Mutating a minibinder against a bacterial N-acetyltransferase domain

The target was a bacterial protein containing an N-acetyltransferase domain. The site of interest combined part of a strand and its following loop with nearby helical residues and a second loop. The binder was a 67-residue minibinder.

Target sequence: MEFISNRLIMSKISLIHQSLFHTLHTDPTVISLCFDEPTLAEINAKFESRLKPWDPTSSDWLCLVVTHQCTGEYVGITGFCLKDNIAEVGFMFLPQYQGFGYATESLMALLEYSKQHLGINHYSAVVTEGNVNSERVLVKSGFTLTQIVPDAYEIGGKQYCDHIYHLNNTISL

Starting binder sequence: MKKLSAEEYVKILKEYIEEHGSISIDALEFFLDEAIENAGKEVLEKILESKFNIPTIEKIAKKYLKQ

Folding the sequences together gives this model.
């Protein structure tokens, strides 16, 4: 599976991306409003899960590496977990590649590909309260806040609300 | 896109096995398909020469050489 946007290539994660995956899951500025720093064993198990072949019947995350077309540099990952015809999207970008619109560009390309080639029309996202950058990406991509879940998640021993976003492409046509 | 040599693909597999202890059949076959497409079947011979401590890797690499 591979598709492109104006500046980016999205391709299925493979063994060659282990260093990128590890860096994304351990960089404090990437994970501070996502989860506590995982153990190496937890990262390895998650990476192993993402390596599996993916199709619309898969219960695992579809994980795509976002590569800059011109430089060949890996800038992040994007993807979703499909459950009950709702795709829960997620994305993680290296700090040096934030602020260039890559997260929005790659998410919009993923949504377009998923609608056209996979027939997926309903999306969700879960964002920890205070994660303004992720919320901005979702809003720019057409997502709408639909629910706030009080005390939904603990990070660093502190309770946080979850903000639940949705997008339904069948309505926006 | 960065093109990798057959030796670089073998190194990646070794590092994965050293860190994880094993590899699923599905992940191995996906890796081998990518490695063969980009670096050729010579990657299979180099895998067999590298003597991984996982019999399934040897079995699957030999299967791929047979075609």
């Amino acid at each position: 599976m591979e598709f492109i946007s104006n500046r980016l290539i999205m391709s299925k994660i493979s063994l060659i991306h282990q260093s990128l995956f590890h860096t994304l899951h351990t960089d404090p500025t990437v994970i501070s409003l996502c989860f506590d720093e995982p153990t190496l064993a937890e990262i390895n198990a998650k990476f192993e899960s993402r390596l599996k072949p993916w199709d619309p019947t898969s219960s695992d995350w579809l994980c795509l590496v976002v590569t800059h077309q011109c430089t060949g540099e890996y800038v992040g990952i994007t993807g979703f977990c499909l459950k009950d015809n709702i795709a829960e999207v997620g994305f993680m970008f290296l700090p040096q590649y934030q602020g260039f619109g890559y997260a929005t560009e790659s998410l919009m390309a993923l949504l377009e590909y998923s609608k056209q080639h996979l027939g997926i029309n309903h999306y969700s996202a879960v964002v920890t309260e205070g994660n303004v950058n992720s919320e901005r990406v979702l809003v720019k991509s057409g997502f709408t806040l639909t629910q706030i879940v009080p005390d939904a998640y603990e990070i660093g021993g502190k309770q946080y609300c979850d903000h639940i976003y949705h997008l339904n492409n069948t309505i926006s046509l | 896109m960065k093109k990798l040599s057959a030796e670089e693909y073998v190194k990646i597999l070794k590092e994965y096995i050293e860190e994880h202890g094993s590899i699923s059949i599905d992940a191995l076959e996906f890796f081998l398909d990518e490695a063969i497409e980009n670096a050729g079947k010579e990657v299979l011979e180099k895998i067999l020469e590298s003597k991984f401590n996982i019999p399934t890797i040897e079995k699957i690499a030999k299967k791929y050489l047979k075609q």

Every structure and outcome here came from computation, not from measurement in an assay. Each mutant was made from, and compared with, the best design so far, called the parent. The first parent was the starting binder, which could not be placed on the target with confidence.

The Phe30→Gln mutation, in the binder's second helix, decreased its predicted affinity for the target. It exchanged an aromatic ring for a polar amide, but neither design had a reliable placement, so no contact could explain the drop.

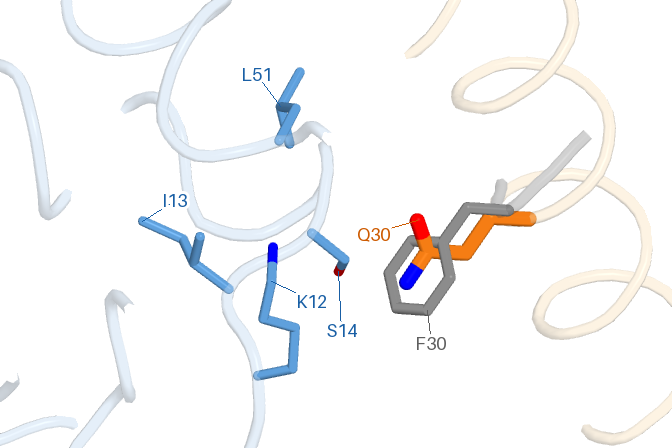
Binder mutation Phe30→Gln, with the old side chain in gray, the new one in orange, and target Lys12, Ile13, Ser14 and Leu51 in blue. Here and below, any dashes link polar atoms that lie close in one sampled model; some don't hold up in repeat predictions, and the text doesn't count them.

With Glu34→Gln, a turn further along that helix, the binder was expected to grip the target about as tightly as the parent. Removing the charge while keeping the side chain's length left the binding mode uncertain, and the mutation was not kept.

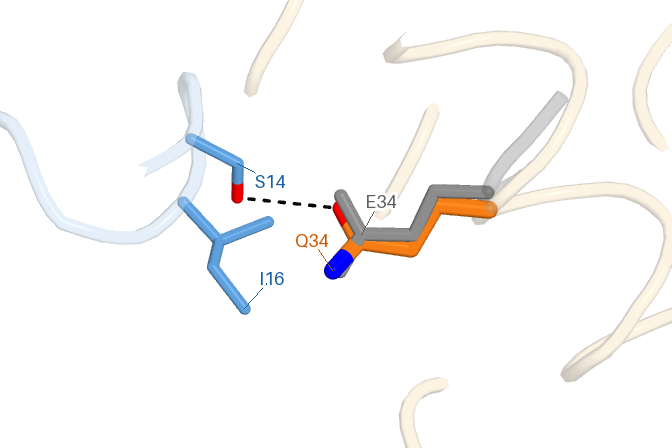
Binder mutation Glu34→Gln beside target Ser14 and Ile16.

Predicted binding after His20→Asp, in the binder's first helix, was worse than the parent's. A short acid replaced the imidazole ring, but there was still no trustworthy complex from which to read a cause.

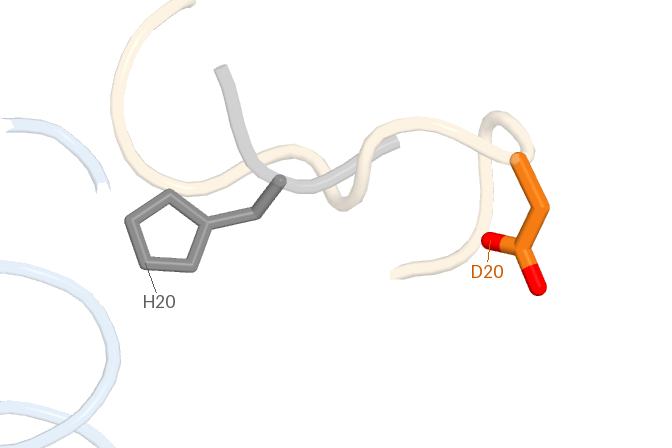
Binder mutation His20→Asp, with the old binder laid onto the new pose and no target residue near enough to draw.

The Ala27→Ile mutant was predicted to bind more tightly than the parent. The binder now took up a well-defined position, with Ile27 of its second helix resting against target Glu48, Leu51 and Lys52. Glutamate and lysine have nonpolar stems beneath their charged tips, and together with the leucine these probably offered a surface that isoleucine could cover and alanine could hardly reach. This mutant became the parent.

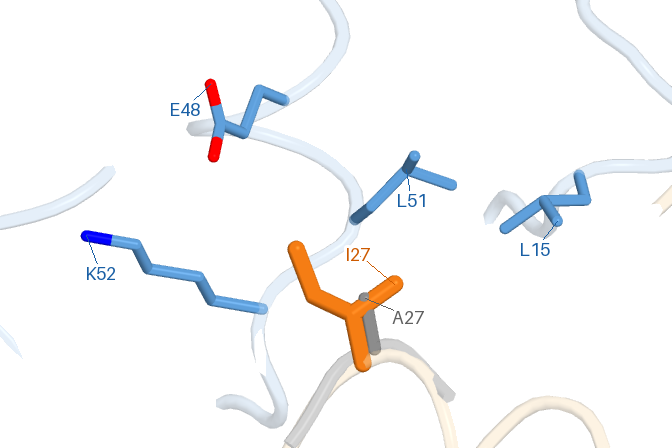
Binder mutation Ala27→Ile among target Leu15, Glu48, Leu51 and Lys52.

The modelled grip of the Phe30→Ile mutant neither tightened nor loosened. Binder Phe30 had leaned on target Lys12, whereas the isoleucine touched target Pro53, and binder His20 gained a hydrogen bond to the backbone of target Asn44. One nonpolar contact had apparently stood in for another, and the parent stayed as it was.

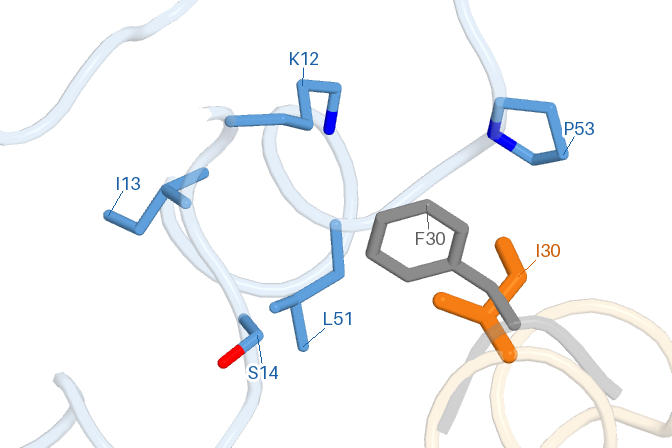
Binder mutation Phe30→Ile with target Lys12, Ile13, Ser14, Leu51 and Pro53.

The binder bearing Phe30→Glu was predicted to stick far worse than the parent. With the ring that had met target Lys12 gone, the complex was no longer well defined. Since glutamine had also done poorly and isoleucine had been tolerated, the position seemed to need a hydrophobic side chain, even with a lysine nearby to pair with an acid.

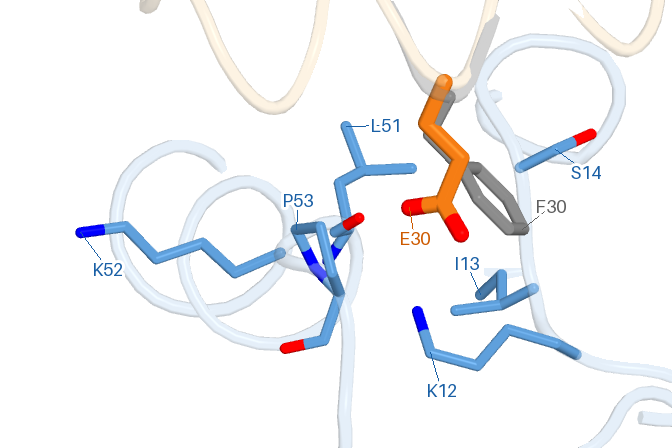
Binder mutation Phe30→Glu near target Lys12, Leu51, Lys52 and Pro53.

The Ile27→Phe mutation sharply decreased the binder's computed affinity. Isoleucine had fitted against target Glu48, Leu51 and Lys52, but the mutant could not be placed reliably. Taken with the original alanine, this suggested a preference for size and shape, with a methyl too small and a rigid ring too bulky.

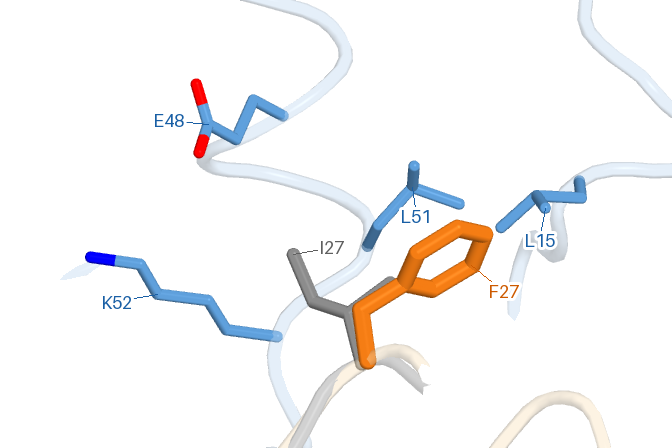
The Ile27→Phe mutant laid onto the parent's pose, with target Leu15, Glu48, Leu51 and Lys52.

Once His20→Thr was made, the binder was expected to hold on about as tightly as the parent. Threonine lay against target Asn44 as histidine had, although neighbouring binder Glu19 lost its hydrogen bond to that asparagine. The smaller polar residue appeared adequate but offered no advantage, so histidine stayed.

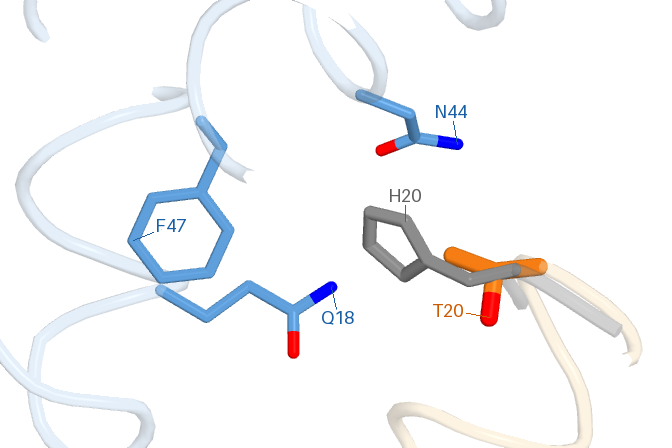
Binder mutation His20→Thr with target Gln18, Asn44 and Phe47.

Predicted binding after Ile12→Phe, in the binder's first helix, was far better than the parent's. The isoleucine had touched target Leu15 and Ile16, while the phenylalanine engaged Ile16 alone. A broad ring may have covered this hydrophobic part of the target's loop more snugly, though the contacts alone did not explain so large a gain. The mutation joined Ala27→Ile in the new parent.

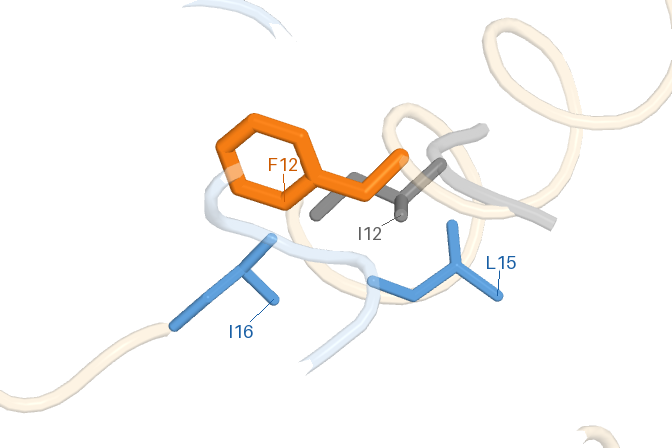
Binder mutation Ile12→Phe beside target Leu15 and Ile16.

The Phe12→Val mutant was predicted to bind less tightly than that parent. Valine reached target Leu15 as well as Ile16, much as isoleucine had. Both branched aliphatic residues thus fell short of phenylalanine, which suggested that the size or flat face of the ring mattered more than touching Leu15 from here.

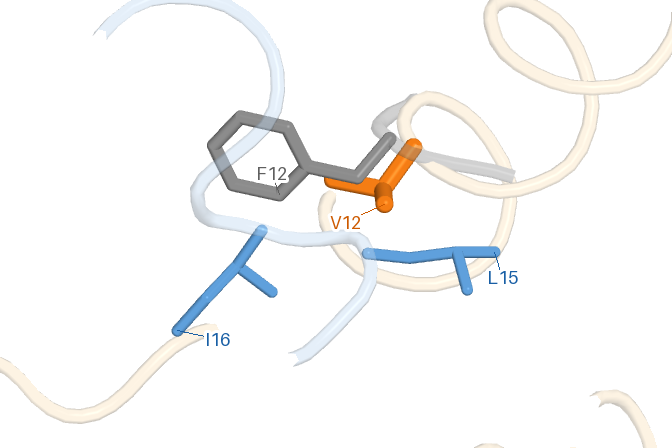
Binder mutation Phe12→Val beside target Leu15 and Ile16.

The modelled grip of the Glu34→Lys mutant loosened greatly. Binder Glu34 had formed a hydrogen bond with target Ser14, and with lysine the whole placement became uncertain. Lysine reverses the charge and cannot accept a hydrogen bond as a carboxylate does, and either difference could have contributed.

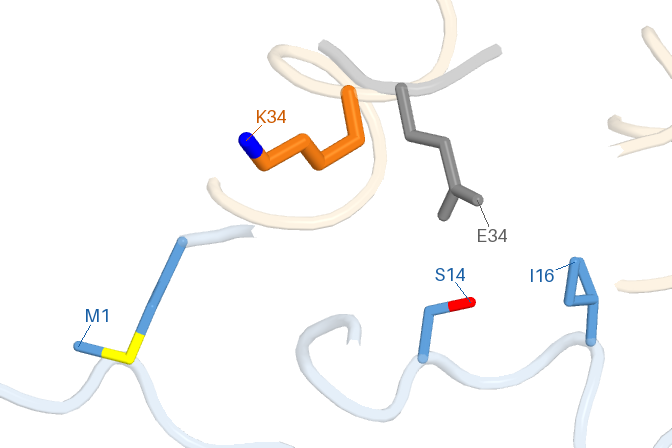
Binder mutation Glu34→Lys with target Met1, Ser14 and Ile16.

The binder bearing Glu19→Ser, in its first helix, was predicted to stick better than the parent. The glutamate had lain against target Leu40 and Asn44 and hydrogen-bonded to the latter. Serine instead made a hydrogen bond to target Gln18, while its backbone bonded to Asn44. A short hydroxyl side chain plausibly suited these amides better than a long, flexible acid. The mutation was carried forward with Ile12→Phe and Ala27→Ile.

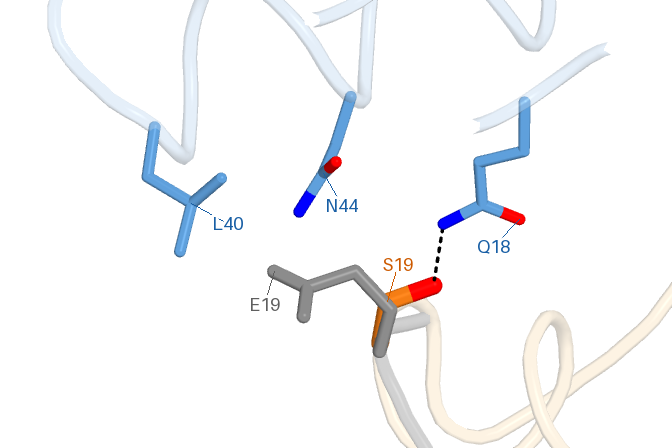
Binder mutation Glu19→Ser with target Gln18, Leu40 and Asn44.

The His20→Gln mutation decreased the binder's predicted affinity. Like histidine, glutamine rested against target Asn44 and hydrogen-bonded to its backbone, so the contacts did not account for the loss.

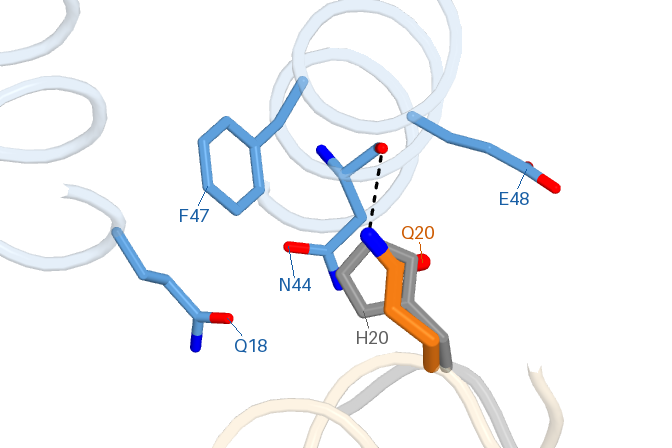
Binder mutation His20→Gln with target Gln18, Asn44, Phe47 and Glu48.

When Phe30→Ile was made again, now on the Ser19 parent, the binder was expected to grip about as tightly as that parent. The side chain again traded target Lys12 for Pro53. Binder Ser19 switched its side-chain hydrogen bond from target Gln18 to Asn44, while binder His20 and the backbone of binder Glu15 gained bonds to target Gln18. Binder Asp26 lost touch with target Pro53, as did binder Ile27 with target Lys52. These shifts apparently balanced out, and phenylalanine was retained.

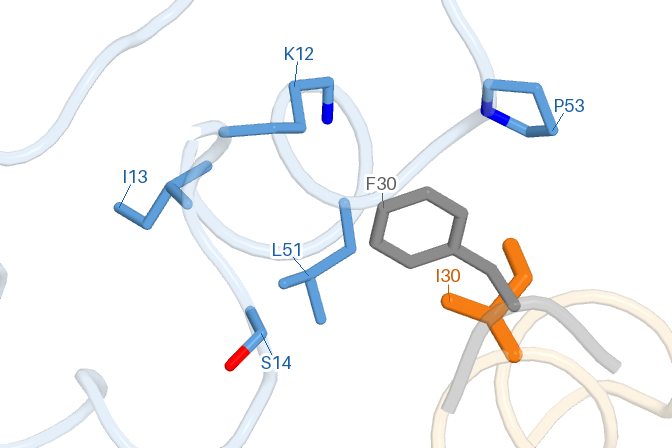
Binder mutation Phe30→Ile with target Lys12, Ile13, Ser14, Leu51 and Pro53.

Computed binding after Met1→Leu, in the binder's N-terminal loop, was far worse than the parent's. The methionine had touched Ile9 on a target strand, and the mutant had no dependable binding mode. Its longer, unbranched chain may have reached where leucine could not, but that contact was a thin explanation for so large an effect.

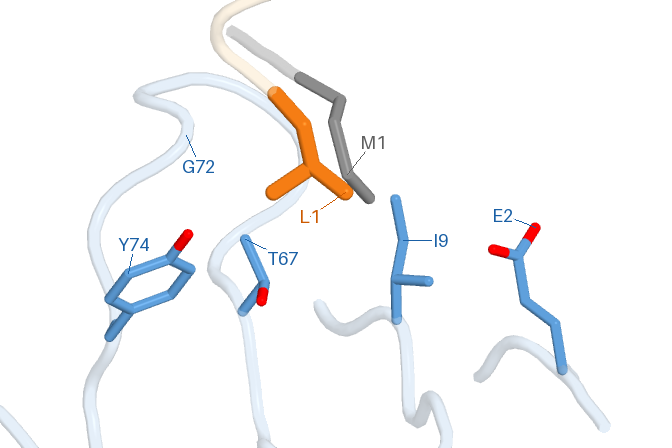
The Met1→Leu mutant laid onto the parent's pose, with target Glu2, Ile9, Thr67, Gly72 and Tyr74.

The Glu34→Tyr mutant was predicted to bind much less tightly than the parent. It removed the carboxylate that had bonded to target Ser14, and the binder's position became unclear. Tyrosine can form hydrogen bonds, but its bulky ring probably could not present the hydroxyl in the same place.

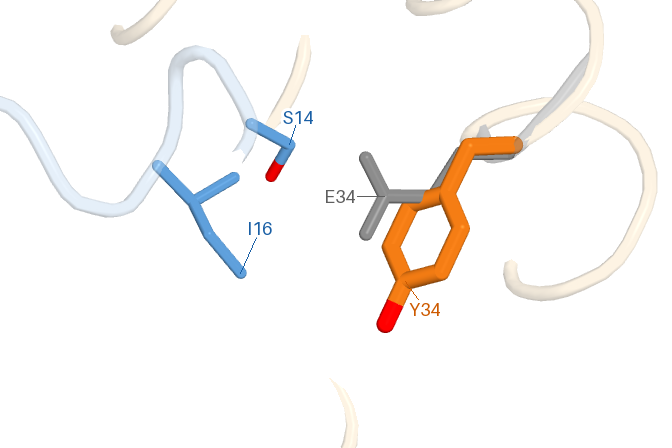
The Glu34→Tyr mutant laid onto the parent's pose, with target Ser14 and Ile16.

The modelled grip of the Phe31→Ile mutant loosened drastically. Phe31, on the binder's second helix, had sat against target Leu15, whereas the mutant gave no convincing complex. Hydrophobicity alone seemed insufficient here, in contrast to binder position 30. The ring's reach may have mattered, either at the interface or in supporting the binder's own fold.

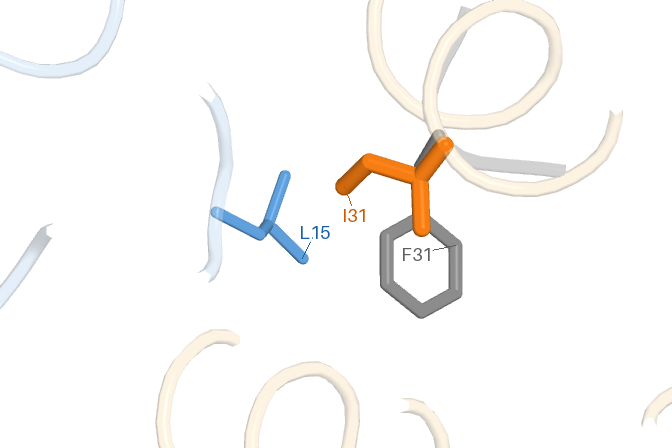
The Phe31→Ile mutant laid onto the parent's pose, with target Leu15.

The binder bearing Glu34→Ser was predicted to stick worse than the parent. The hydrogen bond to target Ser14 disappeared, and the new serine, presumably too short, found no lasting partner on the target. Together with lysine and tyrosine, this pointed to a hydrogen-bond acceptor of glutamate's length. The neutral result for glutamine fitted that reading, although it came from a binder whose placement was uncertain.

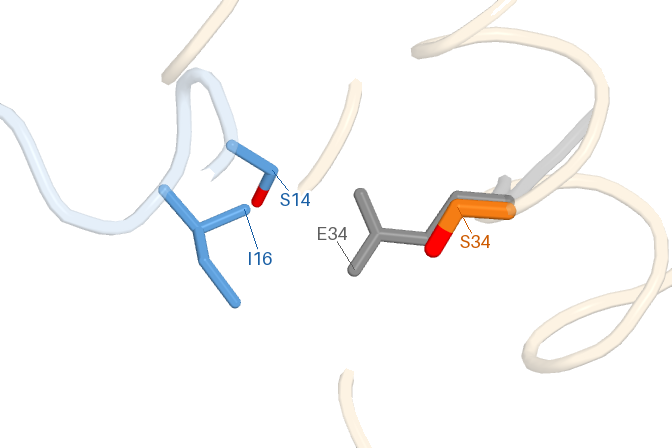
Binder mutation Glu34→Ser beside target Ser14 and Ile16.

The Tyr16→Met mutation, in the binder's first helix, greatly decreased its predicted affinity. Tyrosine had spanned target Leu15, Phe47 and Leu51, bridging loop and helix. Methionine kept the leucines but lost Phe47, which suggested that ring-to-ring contact was an important part of this hydrophobic patch. The parent was kept.

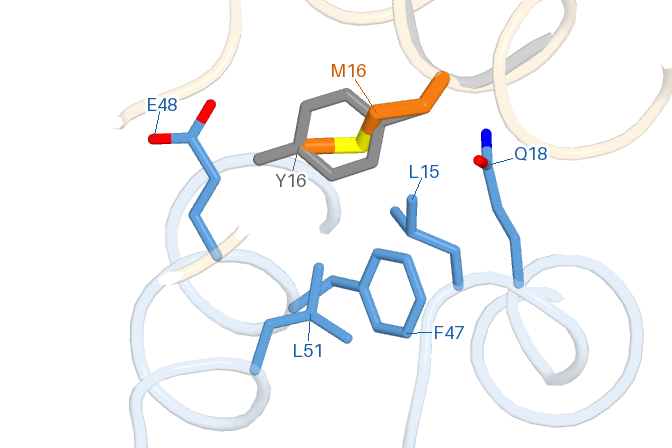
Binder mutation Tyr16→Met with target Leu15, Gln18, Phe47, Glu48 and Leu51.

The best design overall was Ile12→Phe + Glu19→Ser + Ala27→Ile. It was predicted to bind far better than the starting binder, and its interface was modelled with confidence.

Final binder sequence: MKKLSAEEYVKFLKEYIESHGSISIDILEFFLDEAIENAGKEVLEKILESKFNIPTIEKIAKKYLKQ

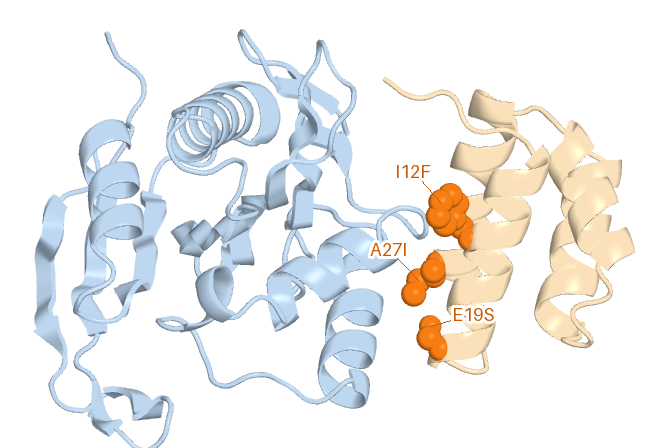
The whole final complex, with the target in pale blue, the binder in pale orange, and the side chains from Ile12→Phe + Glu19→Ser + Ala27→Ile as orange spheres.

The predictions favored a binder that covered the target's hydrophobic patch with side chains of particular shapes. Aromatic rings did best at binder position 12 against target Ile16, at 16 against target Leu15, Phe47 and Leu51, and at 31 against target Leu15. Binder position 27 favored the intermediate bulk of isoleucine against target Glu48, Leu51 and Lys52. Position 30 accepted either phenylalanine or isoleucine, while position 1 preferred methionine to leucine beside target Ile9.

Around that patch, the predictions favored polar residues of suitable reach: serine at binder position 19 for target Gln18 and Asn44, histidine at 20 for target Asn44 (threonine matched it in an earlier parent), and glutamate at 34 for target Ser14. The binder substitutions they argued against were aliphatic replacements for the rings at 12, 16 and 31, alanine or phenylalanine at 27, polar or acidic residues at 30, aspartate or glutamine at 20, and a short, basic or aromatic residue at 34.